# Side-chain replacements in a minibinder against a thioesterase-like protein

The starting design is a 64-residue minibinder that lays two helices and a pair of strands against its target, a fluoroacetyl-CoA-specific thioesterase-like domain-containing protein from Bacillota. All structures and binding effects here are computed, and none has been tested experimentally.

Target sequence: MALEVGQKFTKEMIVTDKHVVSAISDSIKFDVLATPFLVALIEDTCNSSVLPHLDKGYVSVGVHVDVFHTAATPIGHKVWVESEITEIDGRKITFNVNAFDDVNGDVGFGTHERFIVNFERFSKKS

Starting binder: DVEIKDDPTLRRRAREIAAALRRIFGGPNASVTVRALRRDGRVLFRVIIRRPDMEYILSKLPNQ

Backbone model:
Amino acid sequence: MALEVGQKFTKEMIVTDKHVVSAISDSIKFDVLATPFLVALIEDTCNSSVLPHLDKGYVSVGVHVDVFHTAATPIGHKVWVESEITEIDGRKITFNVNAFDDVNGDVGFGTHERFIVNFERFSKKS
Amino acid sequence: DVEIKDDPTLRRRAREIAAALRRIFGGPNASVTVRALRRDGRVLFRVIIRRPDMEYILSKLPNQ
Repeated sequence: MALEVGQKFTKEMIVTDKHVVSAISDSIKFDVLATPFLVALIEDTCNSSVLPHLDKGYVSVGVHVDVFHTAATPIGHKVWVESEITEIDGRKITFNVNAFDDVNGDVGFGTHERFIVNFERFSKKS
Repeated sequence: DVEIKDDPTLRRRAREIAAALRRIFGGPNASVTVRALRRDGRVLFRVIIRRPDMEYILSKLPNQ
């Protein structure tokens, strides 16, 4: 099936001690999901949403993130991201993203852009 | 939204977030900006990552 605007996808994670602020900070002990790992889940969700639909030899590469992380998720709790394709412009795919947890409700939102590229061609000529 | 510039703890958190993002997602020309903001009395972080050289290169590659 081809990619199309409006396609949605969801991925989730459980916050562990590897994902928290104290794992990235020398001076702050704070056992909630650190922002970089929310960004990682956002990128993973968007990549996973398109990868099964790509022709053999093609992958997606993230080129832009603009997201807000709006609430702290405690360790042991579930965070999930919902992506929606909002634009397809040749090889560029634009997503709207929303993130949630099972404590606060909304924990993030924003946009993401990825390019679809031939893996062999990109890895040799980029 | 109002950027919080005068809180040393939040500024440190923003710098640490940006450093982690550069290690995980950055390349030599990636731009990573992290701002601490206030909205409705709550603190939040806005993250902007751009790869402008990558965007340019990818826009010039043929699909075939």

The binder's first helix covers a largely nonpolar patch around target P36 and V39. Its second strand pairs, backbone to backbone, with the target strand from V63 to H69, and its second helix meets target F115, V117 and F122. Each design is made from the baseline, the best binder so far, and compared with it.

## Design 1

What follows from V to T at position 47, M to W at 54 and E to Q at 55? Binder V47 pairs with target V67, M54 touches target F122, and E55 meets target V63 near the like-charged E113.

Result: Predicted binding is essentially unchanged, and the baseline stays. T47 keeps the pairing, W54 shifts to target V63, and Q55 has no lasting contact.

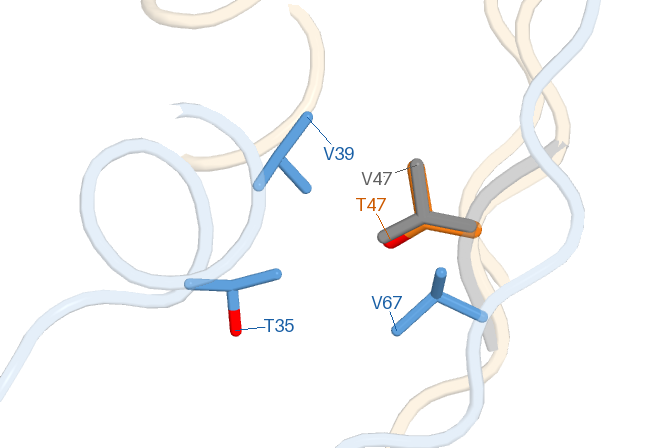
V to T at position 47 (old side chain gray, new orange), with target T35, V39 and V67 in blue. The close-ups each come from a single predicted structure, whose polar contacts are dashed; the discussion ignores those that don't recur across predictions.

## Design 2

How does E to T at position 16 fare? In the first helix, E16 rests against target S25 and hydrogen-bonds to it.

Result: It ranks about level and is not kept. T16 trades the bond for packing against target I24, S25 and I28, perhaps an even exchange.

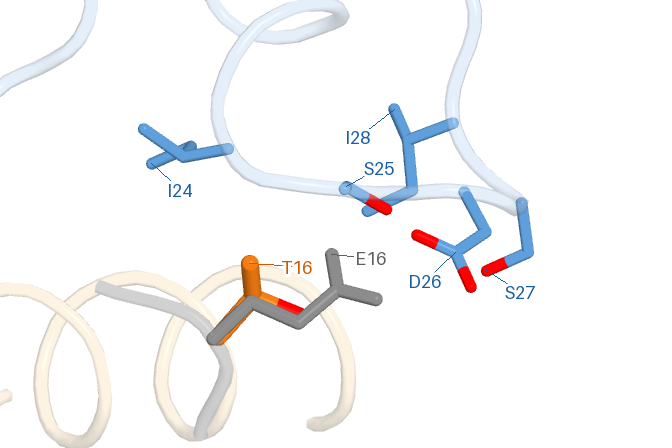
E to T at position 16, beside target residues I24 through I28.

## Design 3

What happens with L to N at position 44 and F to S at 45? In the second strand, L44 touches target F68 and T70, while F45 pairs with target H69.

Result: Predicted affinity decreases sharply, and both are discarded. The pairing survives, but binder N44 and L37 lose target F68. Lost nonpolar cover is a plausible cause, though neither replacement is isolated.

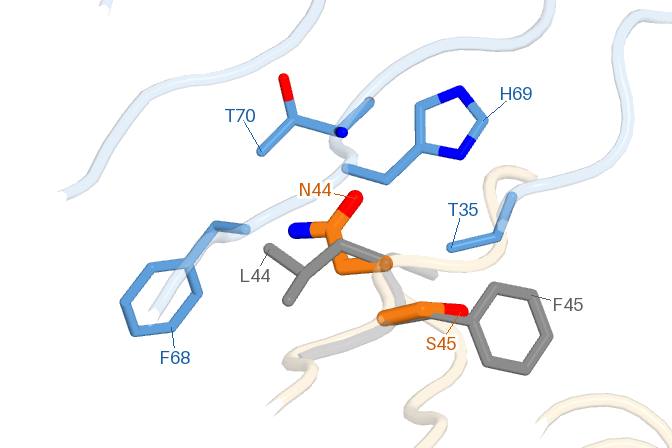
L to N at position 44 and F to S at 45, with target F68, H69 and T70.

## Design 4

Does R to K at position 12 matter? This first-helix arginine only grazes target S27.

Result: The ranking hardly moves, although K12 hydrogen-bonds to target S27. R12 stays.

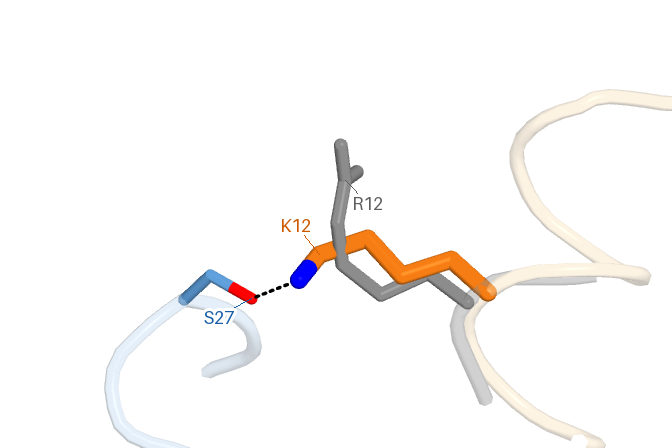
R to K at position 12, beside target S27.

## Design 5

What does R to I at position 50 do? On the second strand, R50 lies against target H64 and hydrogen-bonds to it.

Result: Predicted binding is about the same, so the baseline holds. I50 retains only the packing, suggesting that the hydrogen bond adds little.

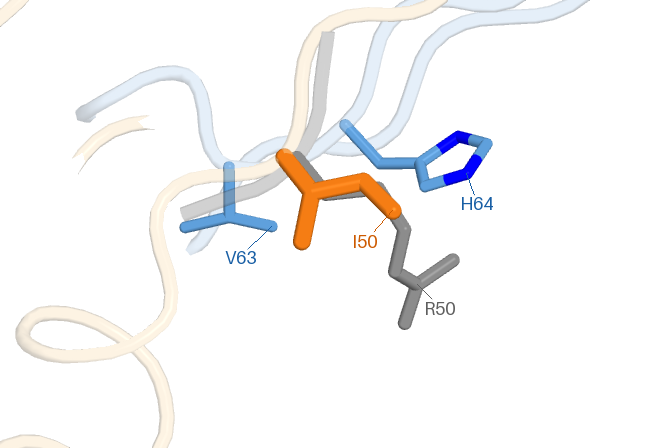
R to I at position 50, with target V63 and H64.

## Design 6

And R to F at position 50, facing the same target H64?

Result: Predicted affinity is similar, and R50 remains. The ring also leans on target H64, so this site appears to accept varied shapes.

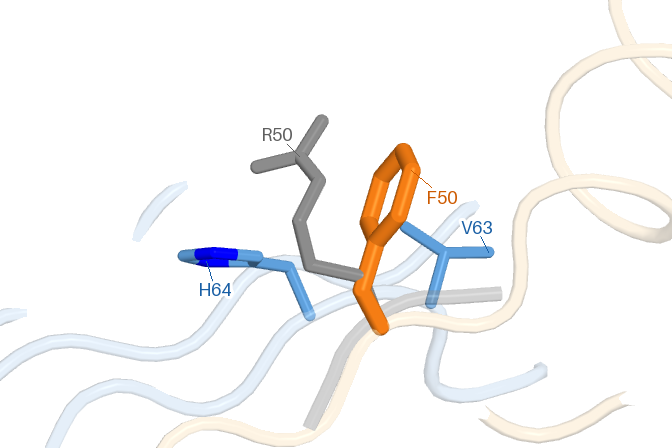
R to F at position 50, with target V63 and H64.

## Design 7

What comes of R to I at position 46? This second-strand arginine forms a salt bridge with target D66 and lies against target F68.

Result: This is a far poorer predicted binder and is dropped. I46 still touches target F68, but binder L37 no longer does. Leaving the target's D66 carboxylate without its polar partner is probably costly.

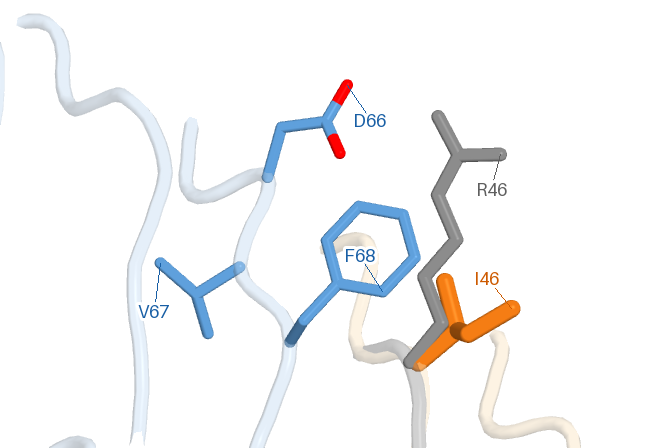
R to I at position 46, with target D66, V67 and F68.

## Design 8

How do L to F at position 44 and L to M at 61 compare with the baseline? L44 contacts target F68 and T70, and in the tail, the L61 backbone hydrogen-bonds to target R91.

Result: The pair is computed to be roughly neutral and is not adopted. F44 preserves leucine's contacts, as a large nonpolar residue might, while M61 adds packing against target R121 and F122.

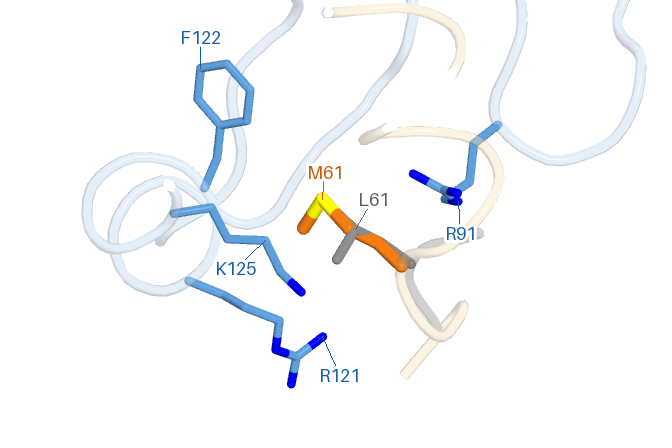
L to M at position 61, with target R91, R121, F122 and K125.

## Design 9

What about R to L at position 50 with Q to M at 64? R50 bonds to target H64, and the terminal Q64 brushes target R121.

Result: With predicted binding little changed, the baseline stands. L50 rests on target H64, and M64 reaches target R91.

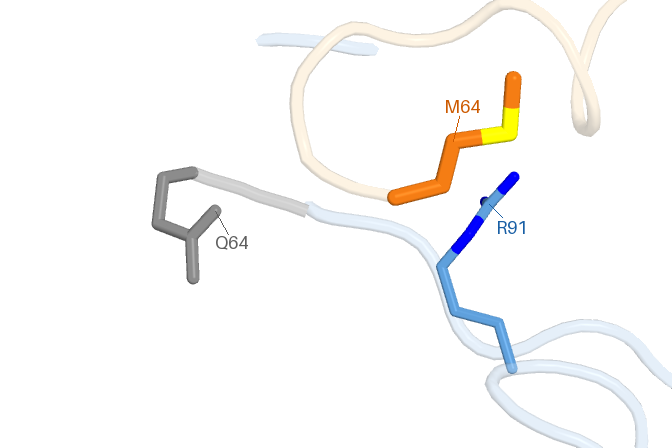
Q to M at position 64 near target R91, with the old binder overlaid on the new pose.

## Design 10

What is the effect of R to Q at both positions 12 and 46? R12 skims target S27, while R46 engages target D66 and F68.

Result: The design ranks about equal, and both arginines stay. Q12 grazes target I28. Q46 hydrogen-bonds to target D66 and still covers F68, suggesting that a neutral polar partner suffices where isoleucine does not.

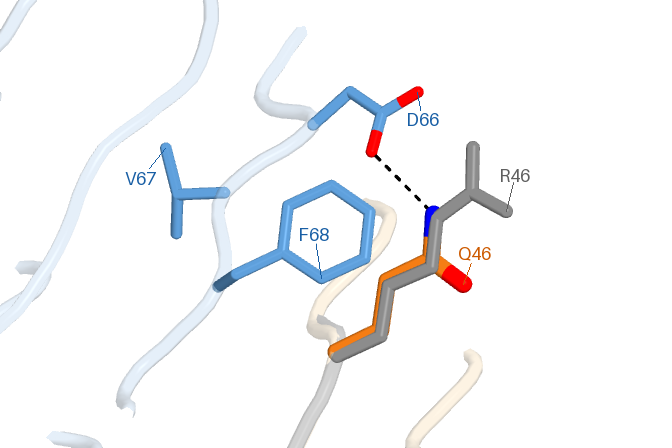
R to Q at position 46, with target D66, V67 and F68.

## Design 11

How does E to D at position 16 fare? It shortens the acidic side chain that hydrogen-bonds to target S25.

Result: Predicted affinity increases, and D16 enters the baseline. It keeps the bond and packing, while binder R12 now settles against target I28. The shorter, less flexible side chain may seat the helix better against this loop.

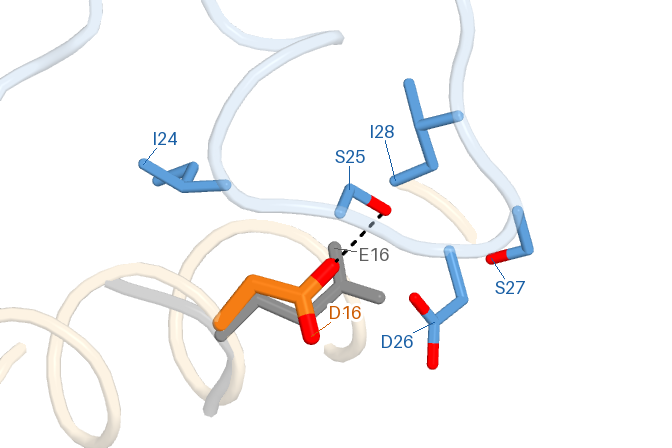
E to D at position 16, beside target residues I24 through I28.

## Design 12

What follows from I to M at position 24, R to E at 51 and M to P at 54? Binder I24 grazes target P36, and M54 touches target F122. Binder R51 forms a salt bridge with target E43 and bonds to the backbone of target G62 and V63.

Result: Predicted binding is improved, and all three carry forward. M24 packs against target P36. E51 loses the salt bridge and the bond to target G62, but still pairs with V63 and now rests against it. P54, at the start of the second helix where proline often fits, nestles among target V63, F115, V117 and F122. Fuller nonpolar packing may explain the gain, but no single replacement can be credited.

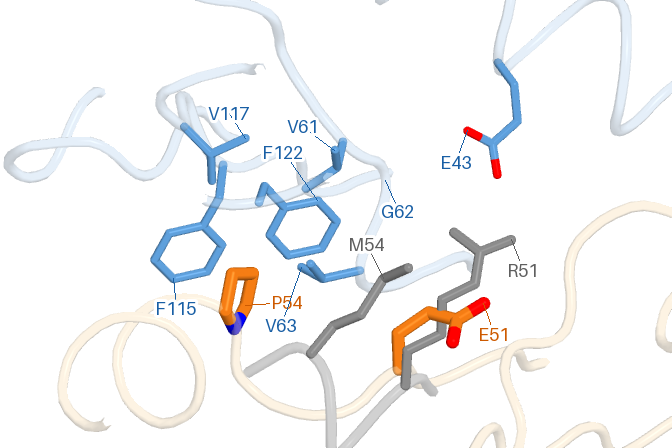
M to P at position 54 and R to E at 51, with target E43, V63, F115, V117 and F122.

## Design 13

Do A to V at position 20 and E to L at 55 shift the ranking? A20 sits on target I24 and P36, and E55 now touches target F115.

Result: Predicted affinity holds steady, and neither is kept. V20 meets the same partners as alanine, while L55 only skims target V117.

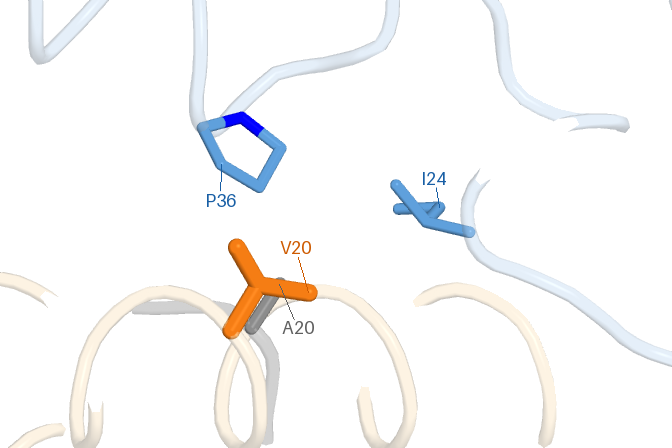
A to V at position 20, with target I24 and P36.

## Design 14

What does I to V at position 57 do? This second-helix residue has no persistent target contact.

Result: Predicted binding is effectively unchanged, plausibly because valine makes none either. The baseline stays.

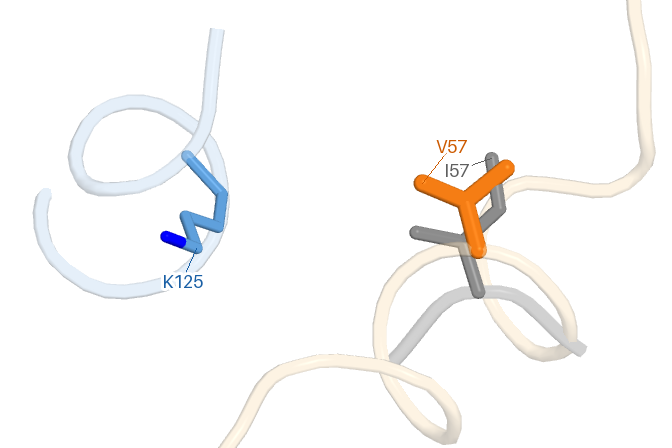
I to V at position 57, with target K125.

## Design 15

What happens with L to P at position 44, where leucine touches target F68 and T70?

Result: The replacement is computed to be unfavorable and is rejected. Like asparagine earlier, P44 keeps target T70 but loses F68, which points to that contact as important. Proline may also strain the strand.

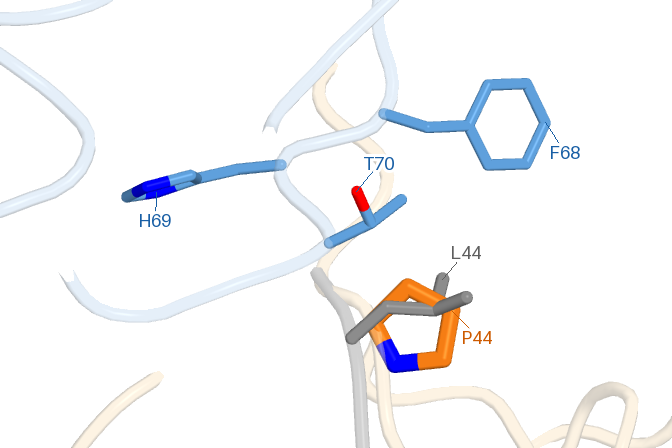
L to P at position 44, with target F68, H69 and T70.

## Design 16

How do L to I at position 21, L to V at 37 and E to Q at 51 fare together? L21 touches target P36 and V39, L37 meets target F68, and E51 pairs with target V63.

Result: The design ranks alongside the baseline, which stays. I21 loses target V39, while V37 and Q51 preserve the earlier contacts.

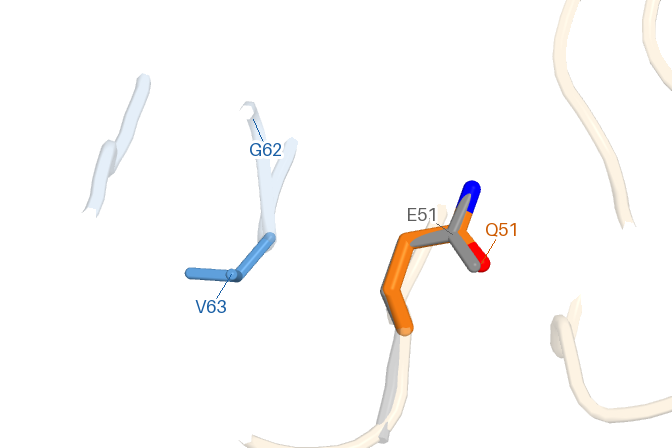
E to Q at position 51, with target G62 and V63.

## Design 17

Does P to A at position 62 matter? This tail proline has no stable partner on the target.

Result: Predicted affinity is much the same, even though A62 reaches target F122. P62 is retained.

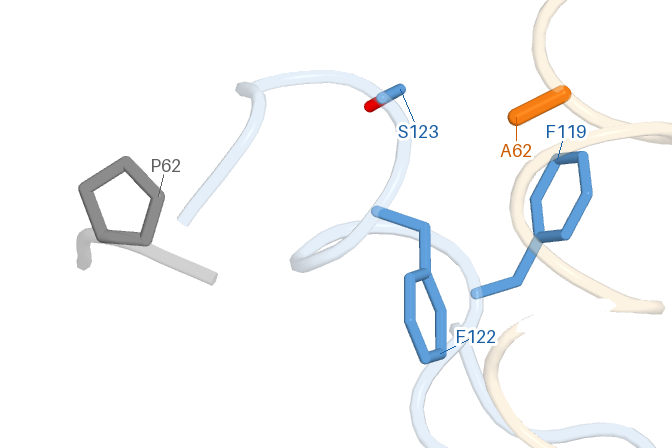
P to A at position 62 near target F119, F122 and S123, with the old binder overlaid on the new pose.

## Design 18

What comes of D to A at position 53, a loop residue in faint contact with target F115?

Result: The change is computed to be about neutral and is left out. A53 has no steady contact, and binder E55 loses target F115, apparently at little cost.

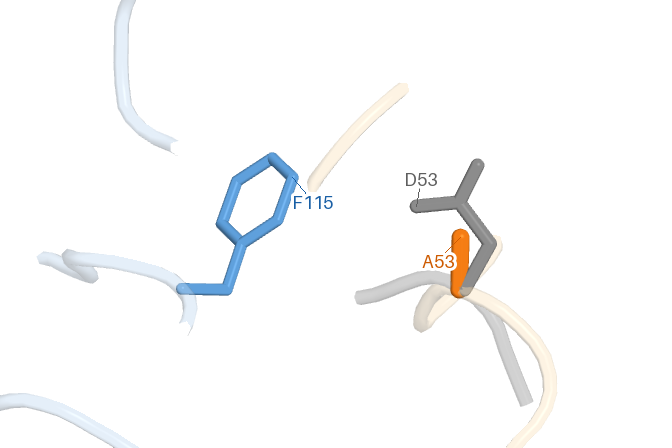
D to A at position 53, with target F115.

## Design 19

What follows from I to L at position 49 and I to W at 57? I49 pairs with target V65 and packs against it, while I57 has no lasting contact.

Result: This is a better predicted binder and becomes the baseline. L49 keeps the same contacts, and W57 only grazes target V61. Binder E51 gains packing on target G62 and a bond to the V63 backbone but nears the like-charged E43, while binder R50 loses target H64. These mixed changes do not clearly explain the gain.

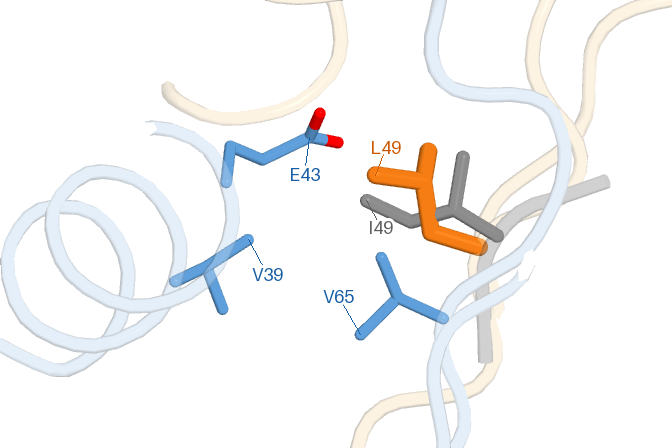
I to L at position 49, with target V39, E43 and V65.

## What the predictions favor

Design 19 is the best overall and ranks far better than the start in predicted binding. It carries D16, M24, L49, E51, P54 and W57.

Final binder: DVEIKDDPTLRRRARDIAAALRRMFGGPNASVTVRALRRDGRVLFRVILREPDPEYWLSKLPNQ

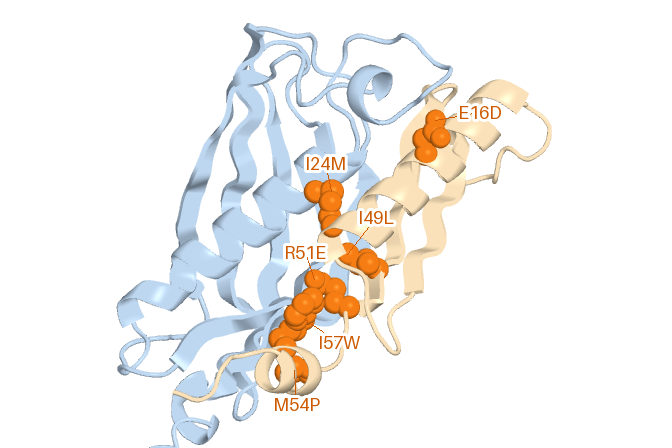
The final complex, with the target pale blue, the binder pale orange and side chains that differ from the start as orange spheres.

The predictions favor a binder strand paired with target V63 to H69 through positions 45, 47, 49 and 51. Position 44 suits a large nonpolar residue, leucine or phenylalanine, that covers target F68 alongside binder L37. Position 46 suits a polar partner for target D66, either arginine or glutamine.

On the first helix, they favor aspartate at 16 against target S25, with nonpolar residues at 17, 20, 21, 24 and 25 over the patch around target P36 and V39. On the second, P54 and L58 cover the nonpolar surface around target V117. M24, E51 and P54 are supported only as a group, as are L49 and W57.

Position 50 is tolerant, and added tail contacts bring no evident predicted gain. The changes to avoid are those that uncover target F68 or leave target D66 without a polar partner.